# Designing a nanobody against a DUF4325 domain-containing protein

The target, a DUF4325 domain-containing protein from Methylacidimicrobium: MTHEFFMKELFGCFLADGDQANAFRFNEVEAKTSLGSLIVFDFEGVTNMTESFSNALFGNLAEDHPFDLIDRVRFKNCSPLIRGFLVSAVSHGIERGKRLARSE

The starting nanobody, numbered sequentially along its chain: EVQLVESGGGLVQPGGSLRLSCAASGGTISTGILGWFRQAPGKEREFVAAIIPSRGRTAYADSVKGRFTISADNSKNTAYLQMNSLKPEDTAVYYCAKLGEDLFDDWGQGTLVTVSS

Co-folded model of the target and the binder:
């Protein structure tokens, strides 16, 4: 099952609130990926994002669930600026996960 | 900017083996997460395998577990997918992608694998 999130509709054109991002990640995104859903984030109309928002949602997904991210999460309609935030947040999240997820 | 080029595809009989390569340039494969995907004719692209080189961790789709092995060689800046016990159902174009420096919508050309008797 595929679930599409229209980010402008949910948060407006400027994705700034890290607390909203964190709650959304936990309550909506991880809930759906844990059930095997494909997630599409559509950034149409989104003009900017803060590091707080991008780290709270995408960085933490990469930290805690890197394989769910690569398997089940897709991004659409990202401006170059939004792509920069996404790539940075994911890269940093994977590095943080390295310390916490050292395997058995 | 990392650029990825797939190679190593070809025609192989059922039960055969093939090793795919994903050569990177313009950056290193040692950061982030690298994955293999495949798309059979008329089907959606599907996940095959992934590796987090910095964490030494891998993941596989259920359909390939025990038959396929993903690895990385940092000295050659190349990731590999070793495919053993190939089946006609494995016939697809195979793509590699690197998360963490590129979005997964920036797919390469792919390499065709045909498994046919």
């Amino acid at each position: 099952m595929t679930h599409e999130f229209f980010m402008k509709e949910l948060f407006g054109c400027f994705l700034a609130d890290g607390d909203q991002a964190n709650a959304f990640r936990f309550n909506e995104v991880e809930a759906k990926t844990s059930l095997g859903s494909l997630i599409v984030f559509d950034f149409e109309g989104v003009t900017n994002m803060t590091e707080s928002f991008s780290n709270a949602l995408f960085g933490n997904l990469a930290e805690d669930h890197p394989f769910d991210l690569i398997d089940r999460v897709r991004f659409k309609n990202c401006s170059p600026l939004i792509r920069g935030f996404l790539v940075s947040a994911v890269s940093h999240g994977i590095e943080r996960g390295k310390r916490l997820a050292r395997s058995e | 900017e990392v650029q990825l080029v797939e190679s190593g595809g070809g025609l192989v009989q059922p039960g055969g083996s093939l090793r795919l390569s994903c050569a990177a340039s313009g950056g290193t494969i040692s950061t982030g997460i690298l994955g293999w995907f495949r798309q059979a004719p008329g089907k959606e692209r599907e996940f095959v395998a992934a590796i987090i080189p910095s964490r030494g961790r891998t993941a596989y789709a259920d359909s390939v577990k025990g038959r396929f092995t993903i690895s990385a060689d940092n000295s050659k800046n190349t990731a590999y997918l070793q495919m053993n016990s190939l089946k006609p159902e494995d016939t697809a174009v195979y793509y590699c992608a690197k998360l963490g420096e590129d979005l997964f919508d920036d797919w390469g050309q792919g390499t065709l694998v045909t498994v046919s008797s």

All structures here are computer models, and the binding effects are predicted from them rather than measured.

## S to H at position 54, D to L at position 106

The binder's S54, in CDR2, grazes the target's E95 and K98, while its D106, in CDR3, grazes R83. Is this variant predicted to be a poorer binder than the starting design?

Yes, a poorer one. The model cannot place it reliably, so contacts offer no explanation.

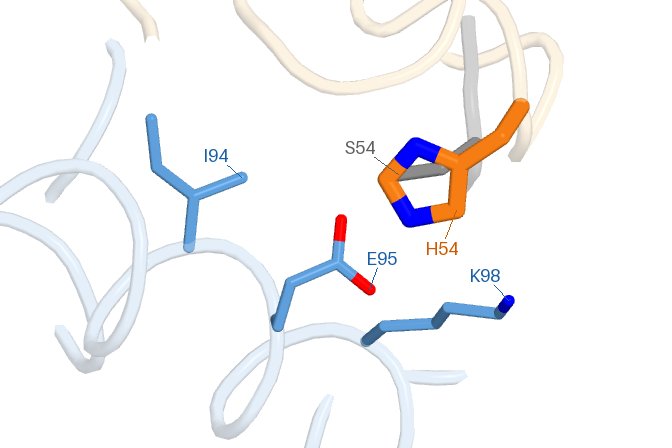
S to H at position 54, overlaid on the earlier pose near I94, E95 and K98, with the old side chain gray, the new orange and target residues blue. Only one of the repeated predictions is pictured each time, with dashes for its possible hydrogen bonds; the text goes by what most predictions agree on, which may be fewer bonds.

## L to G at position 99, G to S at position 100

In CDR3, L99 rests against the target's L69, I70 and V90, and the G100 backbone hydrogen-bonds to the target's S91. If the binder carried these mutations, would predicted binding get stronger?

No, it would weaken greatly. The pose is uncertain, but glycine at 99 probably leaves a hydrophobic patch uncovered.

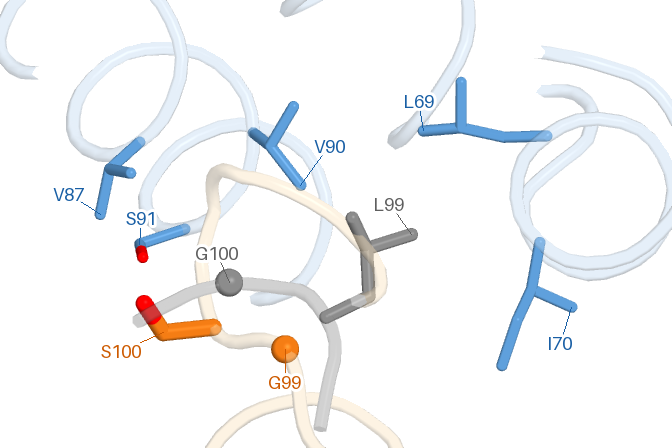
The mutations at 99 and 100, overlaid on the earlier pose near target L69, I70, V87, V90 and S91.

## R to I at position 57, L to I at position 103

CDR2's R57 meets the target's F67 and S103; CDR3's L103 meets its F75, R83, L86 and V87. Will these isoleucines let the modelled binder engage more strongly?

No, less strongly. No dependable pose emerges, though isoleucine, which branches nearer the backbone, may fit either site poorly.

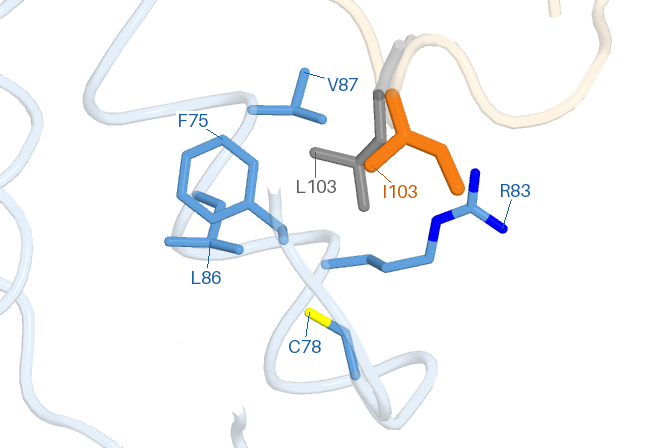
L to I at position 103, overlaid on the earlier pose near target F75, R83, L86 and V87.

## G to R at position 32, F to Q at position 104

CDR1's G32 brushes the target's I94, and CDR3's F104 has no consistent partner. How do these mutations affect the computed thermodynamic favourability of binding?

It goes down. With the placement unresolved, the cause is unclear.

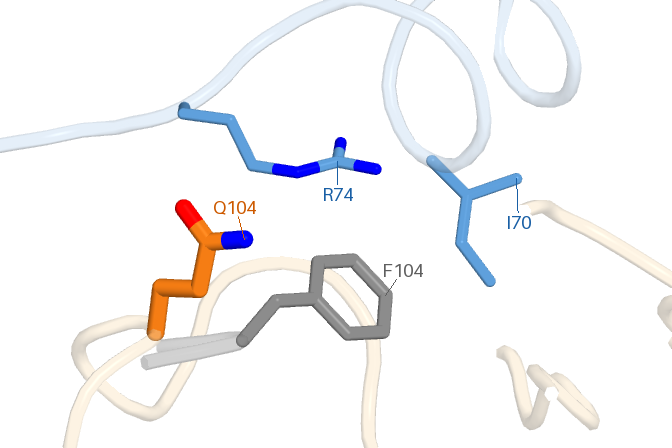
F to Q at position 104, overlaid on the earlier pose near target I70 and R74.

## R to V at position 57, L to I at position 99

The binder's R57 touches the target's F67 and S103, and its L99 covers L69, I70 and V90. Is this variant expected to bind more poorly than the current lead, still the starting design?

Yes, more poorly. Its pose is unreliable, but shape may matter as well as hydrophobicity.

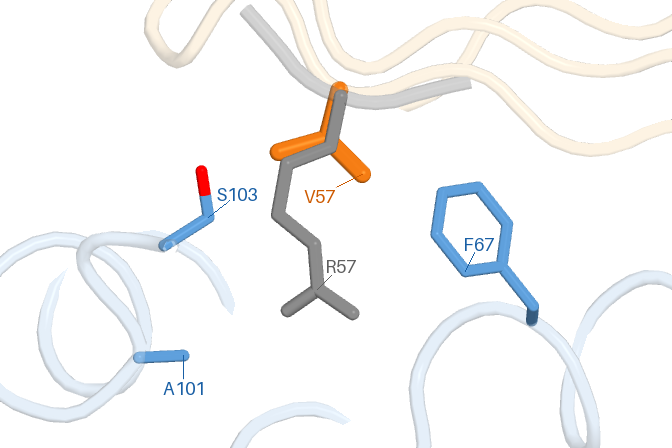
R to V at position 57, overlaid on the earlier pose near target F67, A101 and S103.

## R to Y at position 55, D to Y at position 106

CDR2's R55 lies against the target's G97 and K98, while CDR3's D106 skims R83. With tyrosines here, would predicted binding get stronger?

Yes, it would, and this becomes the current lead. Y55 hydrogen-bonds to the target's I94 backbone and contacts I94, G97, K98 and A101; Y106 finds no lasting partner. The binder's S54 gains a hydrogen bond to target E95, and its F104 reaches R83. A neutral ring plausibly suits K98's neighbourhood better than another positive charge.

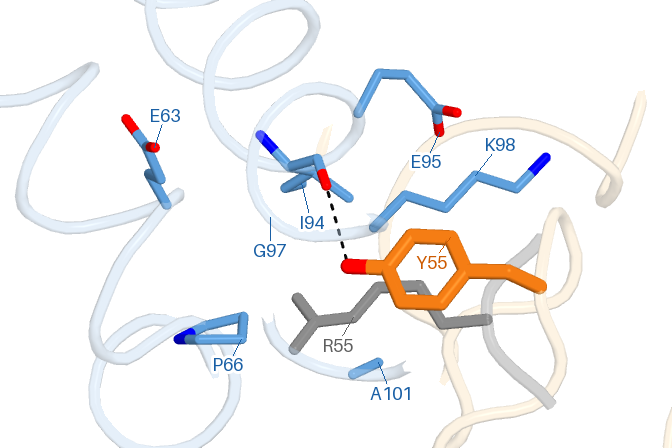
R to Y at position 55, near target I94, G97, K98 and A101.

## I to V at position 33, Y to E at position 106

CDR1's I33 touches the target's P66, F67, I70 and I94, whereas Y106 has no regular contact. Will these mutations let the modelled binder engage more strongly?

Yes, much more strongly, so both are kept. V33 retains F67, I70 and I94, and the binder's L99 gains contact with target V90. E106 makes no stable contact here. Valine may ease crowding, or glutamate may complement the target's R83, but the contacts settle neither idea.

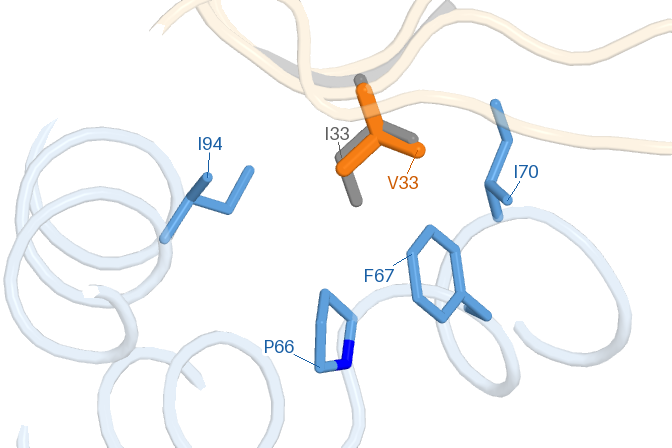
I to V at position 33, near target P66, F67, I70 and I94.

## S to D at position 54, D to N at position 102

The binder's S54 hydrogen-bonds to the target's E95, and CDR3's D102 grazes R83. What happens to the computed favourability of binding?

It drops sharply. D54 forms a salt bridge with target K98, but the binder's Y55 loses its I94 hydrogen bond and G97 contact, and N102 has no steady partner. Repulsion from the target's E95 may offset the new bridge.

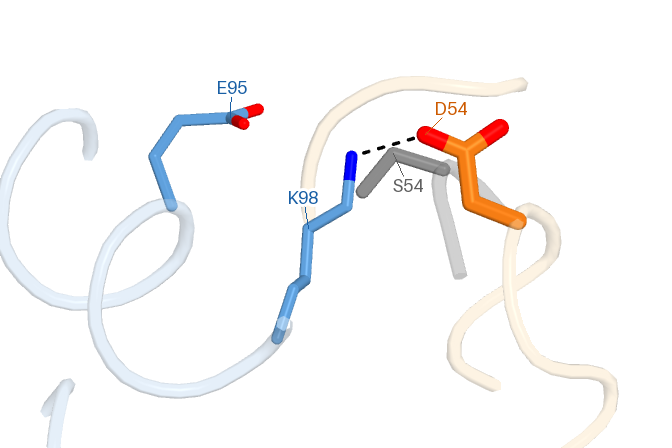
S to D at position 54, near target E95 and K98.

## I to T at position 51, A to Y at position 59

In CDR2, I51 brushes the target's F67 and A59 sits against it. Is this variant predicted to be a poorer binder than the current lead?

Yes, far poorer. The model finds no convincing pose. Tyrosine may be too bulky beside F67, or threonine may loosen the nanobody's core.

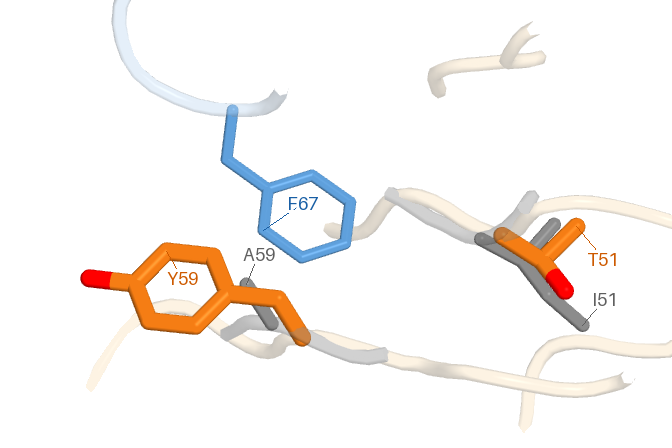
The mutations at 51 and 59, near target F67.

## S to G at position 54, A to G at position 97

The binder's S54 hydrogen-bonds to the target's E95, and A97, at the base of CDR3, skims I70. With glycines here, would predicted binding strengthen?

No, it would weaken greatly. Neither glycine holds a contact. The binder's S30 and I52 pick up target K98, but its Y55 loses the I94 hydrogen bond amid other shifts. Added flexibility may unsettle both loops.

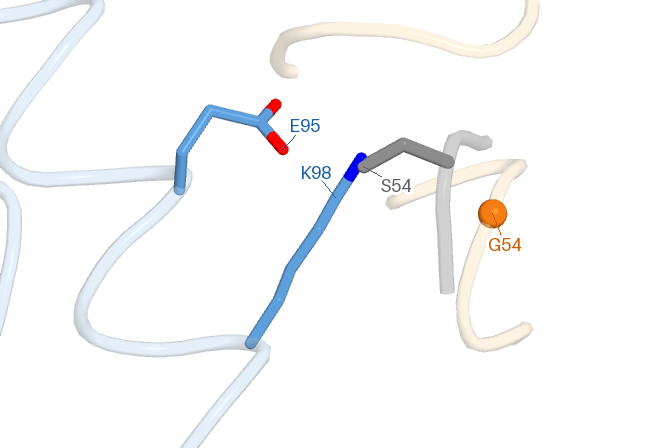
S to G at position 54, near target E95 and K98.

## Y to R at position 55, A to L at position 59

The binder's Y55 hydrogen-bonds to the target's I94 backbone and touches G97, K98 and A101; its A59 adjoins F67. Will these mutations let the modelled binder engage more strongly?

No, far less strongly. The pose is uncertain, but the result fits a preference for tyrosine at 55, little room at 59, or both.

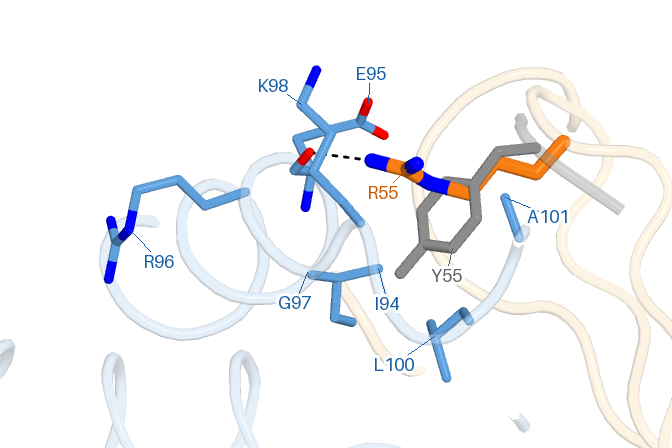
Y to R at position 55, near target I94, G97, K98 and A101.

## G to L at position 100, D to T at position 102

The binder's G100 only skims the target's V87 and S91, as its D102 does R83. How is the computed favourability of binding affected?

It goes up, making this the current lead. L100 covers the target's V87 and V90, while T102 touches I70 and forms a backbone hydrogen bond with R74. The binder's L99 gains I94 and its L103 gains L69 and V73. Fuller hydrophobic burial probably outweighs the losses, which include S54's bond to target E95.

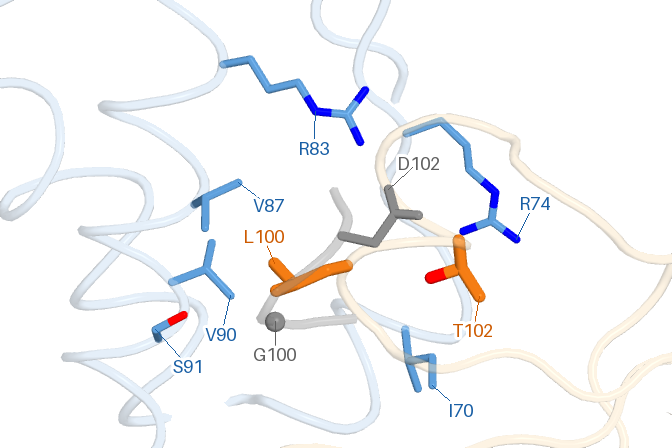
The mutations at 100 and 102, near target I70, R74, V87 and V90.

## L to I at position 34, T to D at position 102

CDR1's L34 grazes the target's I70, while CDR3's T102 contacts I70 and bonds with R74. Is this variant expected to be a poorer binder?

Yes, much poorer. I34 still grazes I70, but D102 loses both partners. The binder's L99 and L103 give up their recent gains, although its L100 reaches target F75 and L86. Threonine likely helps seat the loop.

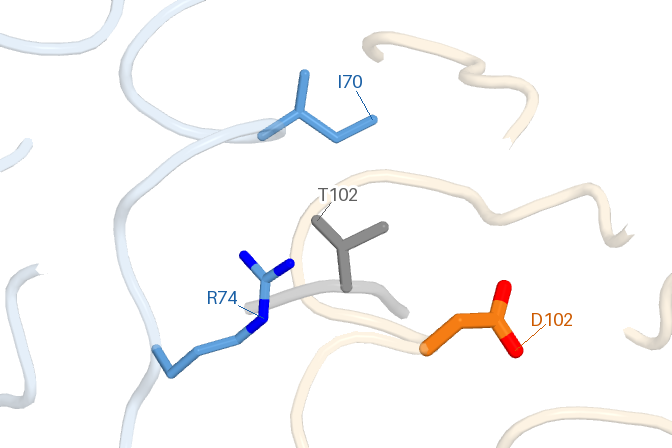
T to D at position 102, near target I70 and R74.

## V to I at position 33, L to F at position 99

The binder's V33 meets the target's F67 and I70; its L99 spans L69, I70, V90 and I94. Would these larger side chains strengthen predicted binding?

No, it would weaken substantially. I33 adds P66 and I94, but F99 trades L69 and I70 for S91, and the binder's L100 loses V90. The extra bulk may crowd the patch.

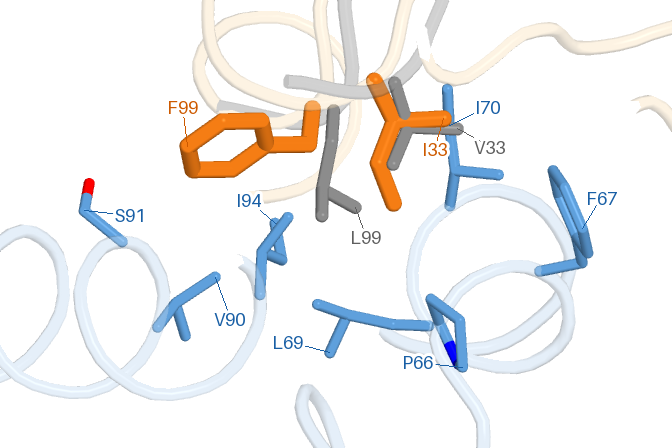
The mutations at 33 and 99, near target L69, I70, V90 and I94.

## I to T at position 51, I to L at position 52

In CDR2, I51 brushes the target's F67, and I52 leans on P66 and F67. Will this modelled variant engage more strongly?

No, much less strongly. Both positions keep their partners; the binder's Y55 regains its bond to target I94, while its L100 loses V90. These small shifts hardly explain the drop.

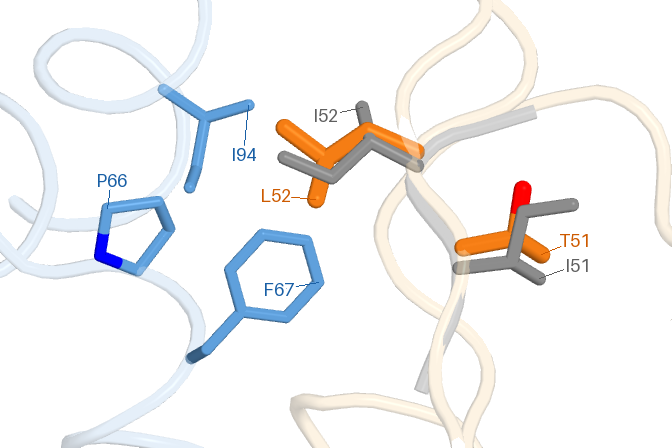
The mutations at 51 and 52, near target P66, F67 and I94.

## L to E at position 99, L to Q at position 103

The binder's L99 covers the target's L69, I70, V90 and I94. Its L103 touches L69, V73, F75 and V90, bonding backbone to backbone with F75. How does the computed favourability of binding respond?

It falls steeply. Neither new residue holds a contact, and the binder's F104 loses target V87. Burying polar groups against this hydrophobic surface is probably too costly.

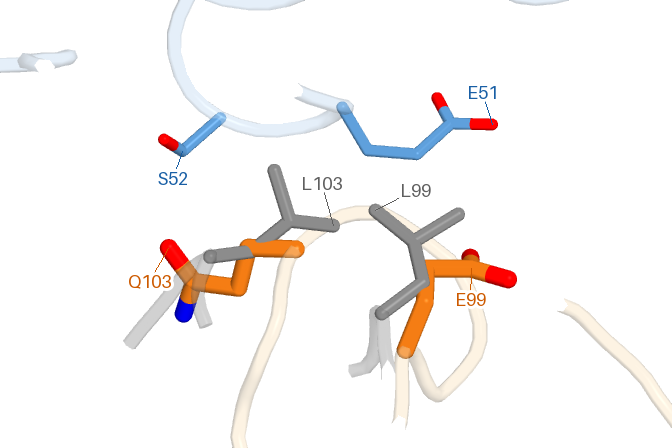
The mutations at 99 and 103, with the old binder overlaid on the new pose near target E51 and S52.

## What does this target want from a binder?

The best design carries V33, Y55, L100, T102 and E106, and is predicted to bind far better than the start, with a confidently modelled interface: EVQLVESGGGLVQPGGSLRLSCAASGGTISTGVLGWFRQAPGKEREFVAAIIPSYGRTAYADSVKGRFTISADNSKNTAYLQMNSLKPEDTAVYYCAKLLETLFDEWGQGTLVTVSS

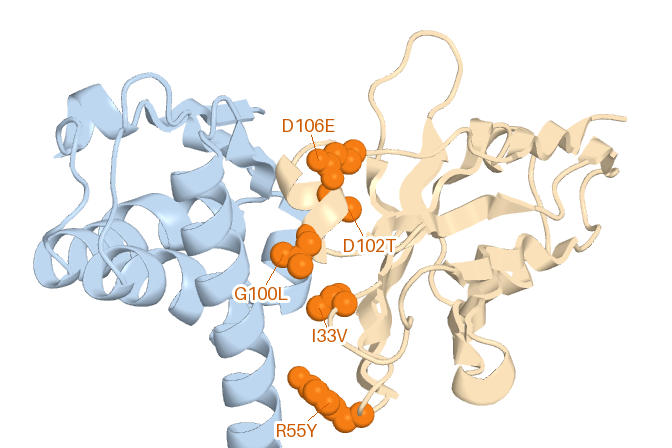
The final complex, target pale blue and binder pale orange, with changed side chains as orange spheres.

The predictions favor a hydrophobic CDR3. Leucines at 99, 100 and 103 cover the target's patch around L69, I70, V87 and V90, and F104 extends it across F75, C78 and L86. At the edges, the binder's T102 and L103 hydrogen-bond with target R74 and F75, and its E106 forms a salt bridge with R83 in the final model.

Around the target's F67 and I70, the models favor compact nonpolar residues at binder positions 33, 50, 52 and 59, supported by R57 and framework F37. Framework F47 meets target D71, and Y55 lies against target K98.

The predictions disfavor polar residues at 99 and 103, reshaping L99, bulk at 59, aspartate at 102, and replacing I51, S54 or R57. Because mutations came in pairs, each individual preference remains an inference.